The target is glutamine cyclotransferase from Paramecium, and the sequence shown may be a single domain of it.

Target sequence: MYLIFISLLFLSLCQDPTVFKASDKVSFIIKDKIQRPADLLFFTEGLSFFSDDVLLESTGLYGDSEIHYINNVFDKKKIELKLRQPIGKQYFGEGCSKIKNKNGKDEIYMLTWKERKAFQLDSNLQLVQELEIPGEIQEGWGMTSYRNNDGDAMLLISDGTNRLYHVDPSDFKVKKTVSVRLGNGEALNKLNELEIIGDGSVLANIYETPLIAQIDPHDGKLIDVLDFTALIQDVESVKGKGYTDPMFNKVLNGIAYRGGNLILSGKQWPYFYQIELQSQQQS

Starting minibinder, 64 residues: MSSRDRTIVKILERFDNGYIFLRLRVIDPEGESFDVINMVEDEEELEELVEQMEEKGYEVYWEG

Computed backbone of the complex, before any changes:
């Protein structure tokens, strides 16, 4: 009798992690909530991995825009903000991404919102050159990178429309544009922060929503729409009801992916969320 | 408090450096609050932001 009671009590205390529905095909769990270092709440506009445990983050707001590293992102005792590089007060910082050039050297690119400028930085976040944003691109919003079929690095840029622009970093010119549409043929506008993931699709924040579009970047086909309302609710449980209302610009934004690790965050959110995506099984 | 079922937004500070930065305090019907910093480009955008808050049913107050 005594042993049976202990076994039953032990089983009742074991719980599976909460599984959230993102779409008809995809669910997720929150593997971890990673407190931002130094309790600084940045206006996240770009997020990517620099290396396995280092994030590169670019931030907005005039007068407060910067680019920096988050070192040791998976070690809560060592996580730290590094190499904070402010940009000129006249610039609103936007998306960023790292590539390796043909010589294996890291190059970092950062957009500005309306100022028609982008920056190429070295791995110490020092300016190498200023670039002009191509005229086809209406505003600087999101950016990520990929390797084309020849193994050359390419940039993928969003401008808040339904378009994604393929940019060759060697001359910083648009080589291809794709348009993204819903199943009913309407334009899927407001494409924001971008990240290529393991299957070659791109994840795109849909500005002012808890939604992330999954898109084929080469033809603009919409693959899925993932709902992260659970993260909005978690942020508001800490920061207060209404904190993430789009009129306050504290929205879900920022996607980093590397080696099966997916990190999500938002503008002036207190956490990075480590996400595990799961395929839904047939029932 | 006759309208305690409405969220209140207090505009606490305005700071201009070529753009308008606002410190807002958002107070829910239970009295819990948080602060945010919004940026608008000019007075027209400020008026549009206030209109959006009022359309959402928020009560907006100016503290400066």
């Amino acid at each position: 009798m005594y042993l049976i009671f202990i076994s039953l009590l032990f089983l009742s205390l074991c719980q599976d992690p909460t599984v959230f529905k993102a779409s008809d095909k995809v669910s997720f769990i929150i593997k971890d909530k990673i407190q931002r270092p130094a309790d600084l709440l940045f206006f996240t506009e770009g997020l990517s991995f620099f290396s396995d445990d280092v994030l590169l983050e670019s931030t907005g707001l005039y007068g407060d825009s910067e680019i920096h590293y988050i070192n040791n992102v998976f070690d809560k005792k060592k996580i730290e903000l590094k190499l904070r590089q402010p940009i000129g007060k006249q610039y609103f910082g936007e998306g960023c991404s790292k590539i390796k050039n043909k010589n294996g050297k890291d190059e970092i690119y950062m957009l500005t919102w309306k100022e028609r400028k982008a920056f190429q930085l070295d791995s110490n976040l020092q300016l190498v050159q200023e670039l002009e944003i191509p005229g086809e691109i209406q505003e600087g919003w999101g950016m990520t990178s990929y390797r084309n079929n020849d193994g050359d690095a390419m940039l993928l840029i969003s401008d808040g429309t339904n378009r994604l622009y393929h940019v060759d970093p060697s001359d910083f010119k648009v080589k291809k544009t794709v348009s993204v549409r819903l199943g009913n043929g309407e334009a899927l506008n407001k494409l924001n922060e971008l990240e290529i993931i393991g299957d070659g699709s791109v994840l795109a924040n849909i500005y002012e929503t808890p939604l992330i579009a999954q898109i084929d970047p080469h033809d603009g086909k919409l693959i899925d729409v993932l709902d992260f309302t659970a993260l909005i609710q978690d942020v508001e449980s800490v920061k207060g009801k209404g904190y993430t209302d789009p009129m306050f610009n504290k929205v879900l934004n920022g996607i980093a992916y590397r080696g099966g690790n997916l990190i999500l965050s938002g503008k002036q959110w207190p956490y990075f969320y480590q996400i595990e995506l799961q395929s839904q099984q047939q029932s | 408090m006759s309208s305690r079922d409405r969220t209140i937004v207090k505009i606490l500070e305005r700071f201009d450096n070529g753009y308008i930065f606002l410190r807002l305090r958002v107070i829910d019907p239970e009295g819990e609050s948080f602060d945010v910093i919004n940026m608008v480009e000019d007075e027209e955008e400020l008026e549009e932001l206030v209109e959006q808050m009022e359309e959402k049913g928020y009560e907006v107050y100016w503290e400066g």

All structures and effects on binding described here are computed predictions, and none has been tested experimentally.

## Candidate 1: I37S

I37S, in the binder's third strand, ranks about level with the starting design. It trades a branched hydrocarbon for a small hydroxyl group, but neither version can be placed reliably on the target, so there are no contacts to compare. The starting sequence remains the working design.

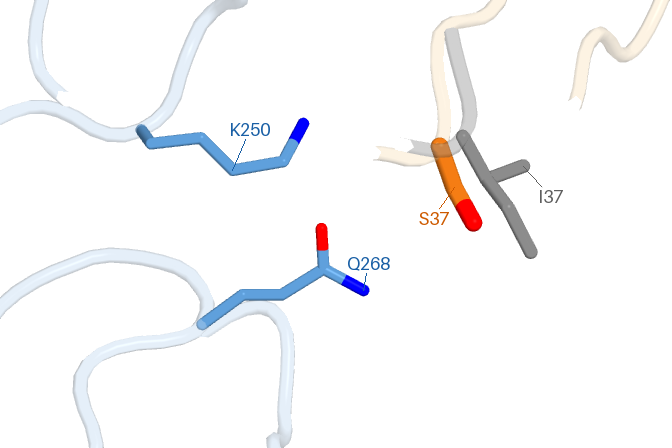
I37S near target Lys250 and Gln268, with the old side chain in gray, the new one in orange and target residues in blue. The close-ups each come from a single predicted structure, whose polar contacts are dashed; a bond that most other predictions lack is treated as absent in the text.

## Candidate 2: I37Y

I37Y puts a large aromatic ring at the same position and leaves the ranking essentially unchanged. The binding mode is still uncertain. Since neither shrinking nor enlarging Ile37 helps, this side chain is probably not the main limitation at this stage.

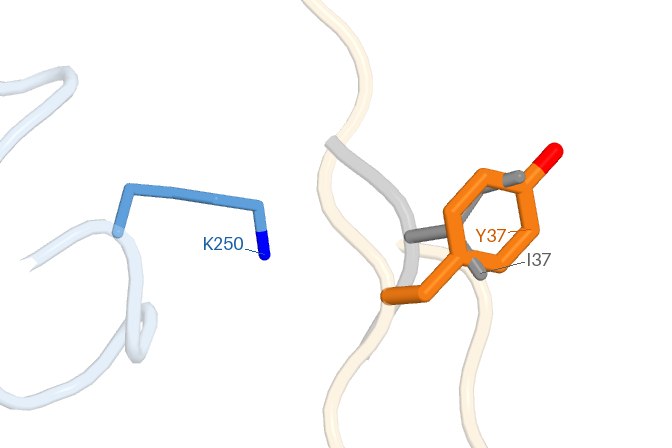
I37Y beside target Lys250.

## Candidate 3: L24F

With L24F, in the second strand, the modelled interaction is about as strong as before. Phenylalanine keeps the position hydrophobic while adding bulk, yet the binder still finds no dependable placement. Leu24 stays.

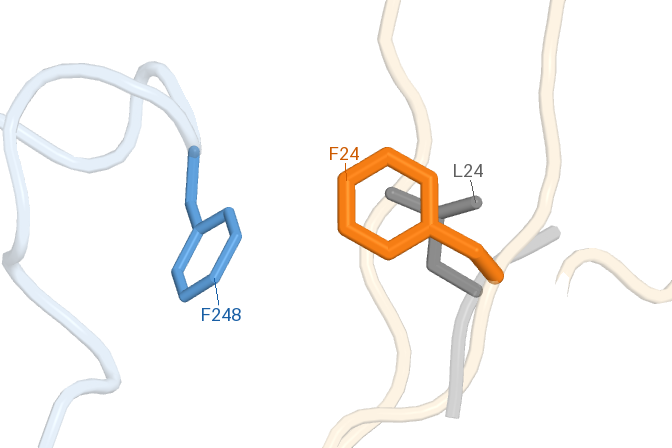
L24F with target Phe248.

## Candidate 4: F34Q+E41W

F34Q+E41W ranks lower than the working design. The binder's third strand gives up an aromatic ring for a polar amide, and the following loop exchanges a negative charge for a bulky indole. Without a trustworthy complex before or after, contacts cannot explain the loss, and both substitutions are dropped.

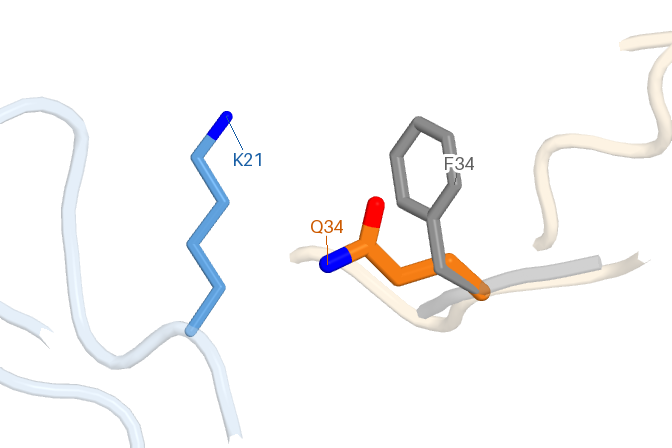
F34Q near target Lys21, with the old binder laid onto the new pose.

## Candidate 5: F34Y+D35S

F34Y+D35S is predicted to destabilize the complex. These neighbouring third-strand substitutions add a hydroxyl to one residue and remove a charge from the next. The binder's placement remains unresolved, and the result does not say which change is responsible. Neither is carried forward.

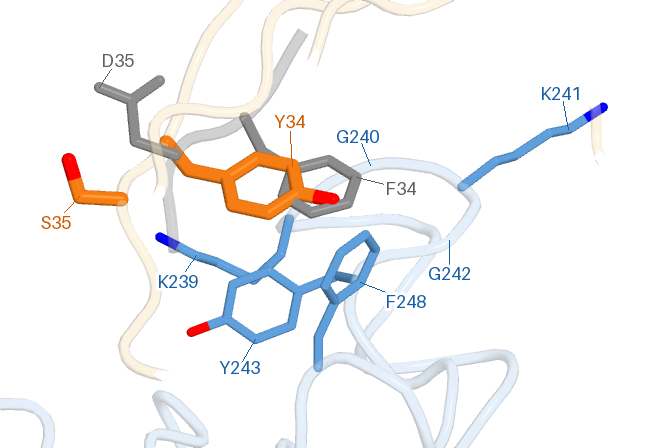
F34Y+D35S with the target stretch from Lys239 to Tyr243 and target Phe248.

## Candidate 6: M53I

M53I, in the binder's helix, makes no appreciable difference to the ranking. A flexible hydrophobic side chain becomes a stiffer, branched one, and the binding mode is no clearer. The working design is still the starting sequence.

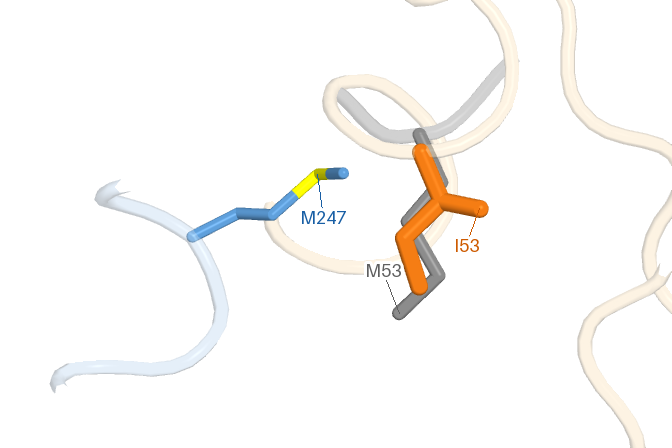
M53I next to target Met247.

## Candidate 7: M39Q

M39Q, in the third strand, is predicted to stabilize the complex. The methionine version has no reliable placement, whereas binder Gln39 rests against target Leu61 and Tyr62 and forms a hydrogen bond to the backbone of Tyr62.

Glutamine has roughly methionine's reach but ends in an amide, which suits a loop with exposed backbone groups. Because hydrogen bonds are directional, this one plausibly helps fix the binder's orientation. M39Q enters the working design.

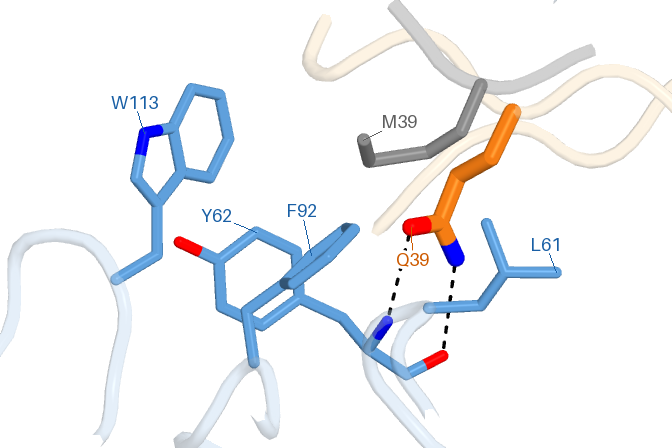
M39Q among target Leu61, Tyr62, Phe92 and Trp113.

## Candidate 8: Q39R

The modelled interaction gets much weaker with Q39R. Glutamine's contacts with target Leu61 and Tyr62 give way to an uncertain placement of the whole binder. Arginine can also donate hydrogen bonds, but it is longer and charged. Taken with the methionine result, this suggests that the site prefers a neutral polar group at glutamine's reach, and Gln39 is retained.

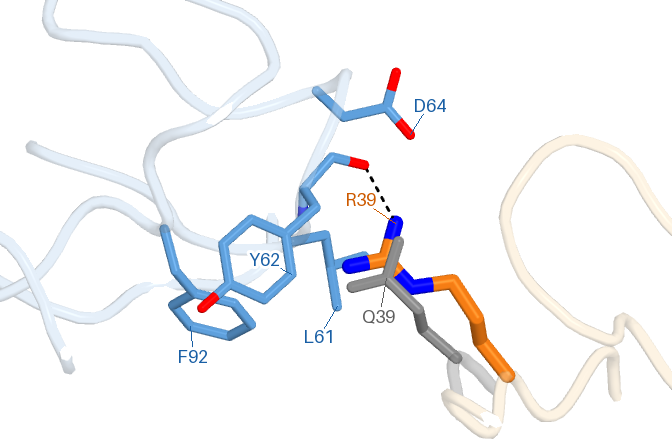
Q39R with target Leu61, Tyr62, Asp64 and Phe92.

## Candidate 9: N38F+E41K

N38F+E41K ranks lower and is set aside. In the third strand, binder Asn38 touches target Phe248 and hydrogen bonds to the backbone of target Met247; phenylalanine keeps only the Phe248 contact. In the loop, binder Glu41 forms a salt bridge with target Lys114, while lysine there finds no steady partner.

A new hydrogen bond from binder Tyr58 to target Asp245 apparently does not compensate. The charge reversal is a reasonable suspect, but its effect cannot be separated from that of N38F.

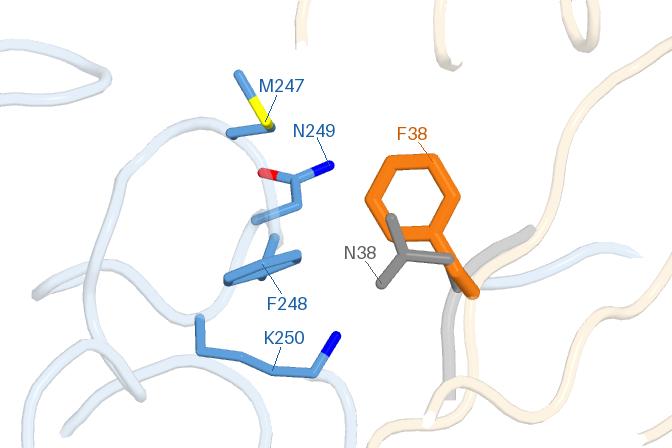
N38F beside target Met247, Phe248, Asn249 and Lys250.

## Candidate 10: Y19R+N38E

Y19R+N38E is predicted to destabilize the complex severely. Beforehand, the binder's loop residue Tyr19 lies against target Tyr62, and binder Asn38 engages target Met247 and Phe248. Afterwards, no binding mode can be trusted. Each substitution puts a charge where a neutral side chain met an aromatic ring, so either or both could be costly. The working design is unchanged.

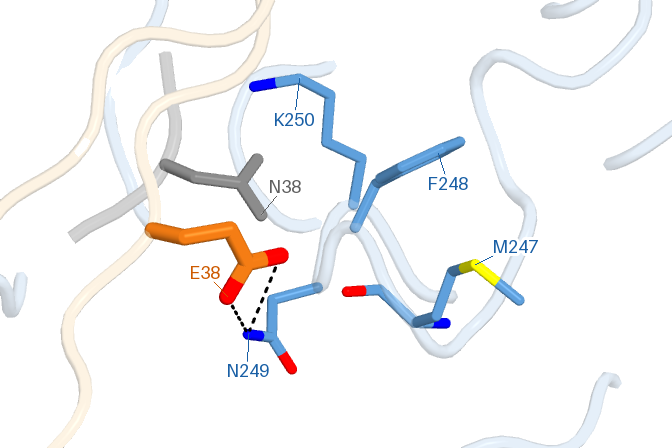
N38E with the target segment from Met247 to Lys250.

## Candidate 11: E41R+L49I

E41R+L49I weakens the modelled interaction. Binder Glu41 loses its salt bridge with target Lys114, and the arginine brings a positive charge close to that same lysine. In the helix, residue 49 only grazes target Met247, whether it is leucine or isoleucine. Binder Tyr58 again gains a hydrogen bond to target Asp245.

Repulsion seems the likelier cause, in keeping with the E41K candidate, although neither charge reversal is tested alone. Glu41 and Leu49 both stay.

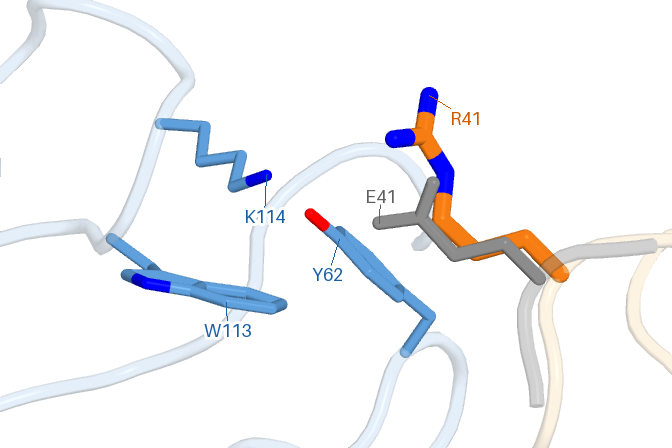
E41R near target Tyr62, Trp113 and Lys114.

## Candidate 12: F21K+N38V

F21K+N38V ranks higher than the working design. In the second strand, binder Phe21 makes only glancing contact with target Leu61, Tyr62 and Asp64, whereas lysine forms a salt bridge with Asp64. Binder Val38 gives up asparagine's hydrogen bond to target Met247 but stays against target Phe248.

The lysine appears to turn an underused position into a charge pair. Valine, compact and well suited to a strand, may also contribute, so the credit cannot be divided. Evidently the Asn38 hydrogen bond is dispensable in this combination. Both substitutions are carried forward with M39Q.

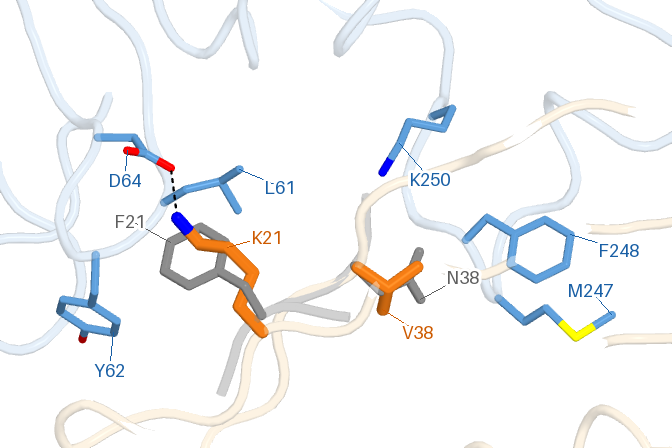
F21K+N38V with target Leu61, Tyr62, Asp64, Met247, Phe248 and Lys250.

## Candidate 13: V36L

With V36L, in the third strand, the modelled interaction gets stronger. Leucine meets the same target residues as valine: Tyr243, Phe248 and Lys250. The differences appear nearby, where binder Phe34 loses contact with target Phe248 and gains it with target Lys241, and binder Gln52 comes against target Met247.

Leucine is one carbon larger and branches farther from the backbone, so it may fill the space by the two aromatic rings better and let its neighbours settle differently. V36L joins the working design.

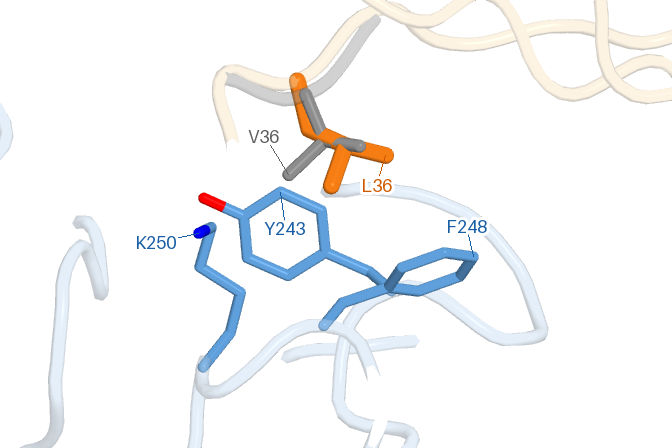
V36L among target Tyr243, Phe248 and Lys250.

## Candidate 14: F34Y+I37S

F34Y+I37S, both in the third strand, is predicted to stabilize the complex. Binder Phe34 lies along the target stretch from Lys239 to Tyr243. Tyrosine keeps that contact, apart from Gly242, and adds hydrogen bonds to the backbone of target Lys241 and Tyr243. Binder residue 37 bonds to target Lys250 through its own backbone, which isoleucine and serine can both do. Meanwhile, binder Lys56 shifts from target Met247 to Asp245.

The tyrosine hydroxyl is the more obvious explanation, though it is not isolated here. In the starting sequence, I37S makes little difference and F34Y+D35S ranks lower, which may reflect the different partner substitution or the lack of a settled interface. The working design takes up F34Y+I37S.

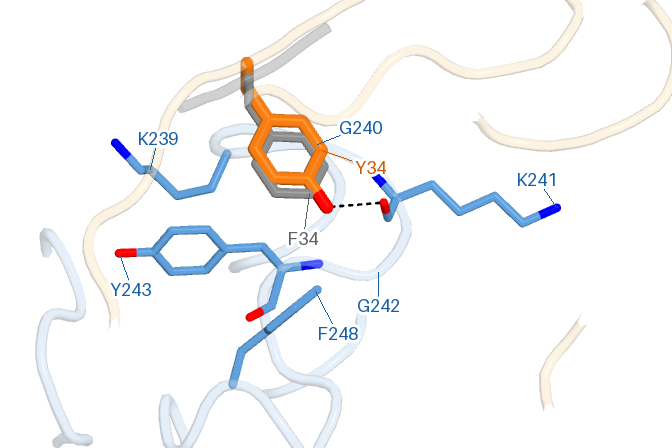
F34Y alongside target Lys239 through Tyr243, with target Phe248.

## Candidate 15: Y19L

Y19L ranks far lower. In the current working design, the loop residue Tyr19 both rests on target Tyr62 and hydrogen bonds to its backbone. Leucine still touches Tyr62, but its side chain cannot make that bond. Hydrophobic contact alone therefore seems insufficient, and the hydroxyl, the flat ring or both probably matter. Tyr19 is kept.

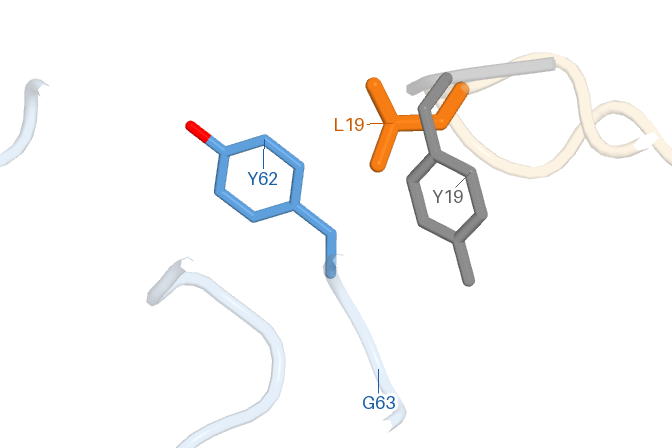
Y19L beside target Tyr62 and Gly63.

## Candidate 16: L24Y

L24Y makes the modelled interaction much weaker. Binder Leu24 reaches from the second strand to target Phe248, and with tyrosine the binder can no longer be placed reliably. The ring may crowd this hydrophobic patch, or the hydroxyl may be buried without a partner. The neutral L24F result cannot settle which, because it comes from a binder with no defined interface to disrupt. Leu24 remains.

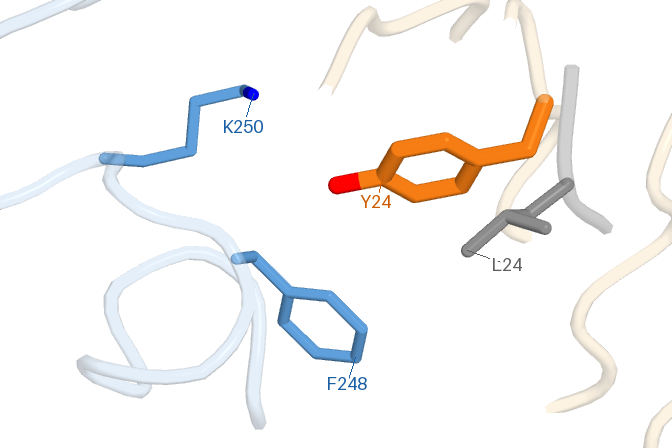
L24Y with target Phe248 and Lys250.

## Candidate 17: E41Y

E41Y ranks about the same as the working design. Binder Glu41 lies against target Trp113 and pairs with target Lys114. Tyrosine gives up the salt bridge but contacts both Trp113 and Tyr62 of the target, so aromatic packing plausibly offsets the lost charge pair. A negative charge thus appears optional in this loop, but with no gain, Glu41 stays.

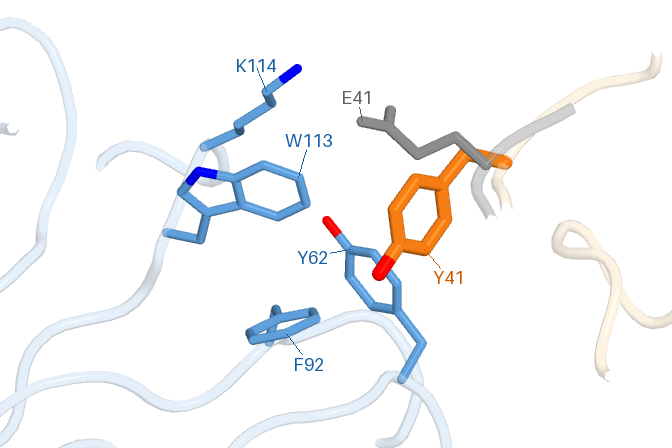
E41Y among target Tyr62, Phe92, Trp113 and Lys114.

## The resulting design

The best design overall is candidate 14, which carries F21K+F34Y+V36L+I37S+N38V+M39Q. It ranks far higher than the starting design, and its interface is predicted with confidence.

Final sequence: MSSRDRTIVKILERFDNGYIKLRLRVIDPEGESYDLSVQVEDEEELEELVEQMEEKGYEVYWEG

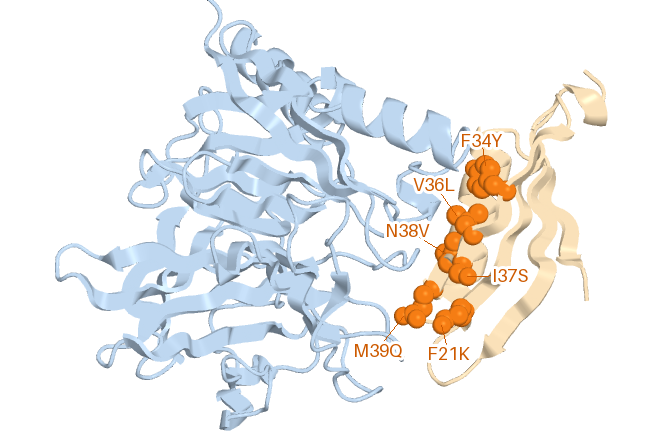
The whole final complex, with the target in pale blue, the binder in pale orange and the side chains that differ from the start as orange spheres.

## What the predictions favor

Around target Met247 and Phe248, the predictions favor a largely hydrophobic binder surface. Binder Leu24, Val26, Leu36, Val38 and Met53 gather around Phe248, while binder Leu49, Gln52, Met53 and Tyr58 contact Met247. Leucine is preferred to valine at position 36. At the edges of this patch, binder Tyr34 offers a ring and a hydroxyl to the backbone around target Lys241 and Tyr243, and binder Lys56 forms a salt bridge with target Asp245. Position 37 bonds through its backbone, so its side chain seems less important.

At the target loop from Leu61 to Asp64, the predictions favor packing combined with specific polar partners. The clearest cases are binder Gln39 and Tyr19, which both hydrogen bond to the backbone of target Tyr62. Binder Lys21 complements target Asp64, and position 41 accepts either glutamate facing target Lys114 or tyrosine against the nearby target aromatics.

The single substitutions to avoid are arginine at binder position 39, leucine at 19 and tyrosine at 24. Paired substitutions argue more tentatively against a positive charge at 19 or 41, and against glutamate or phenylalanine at 38.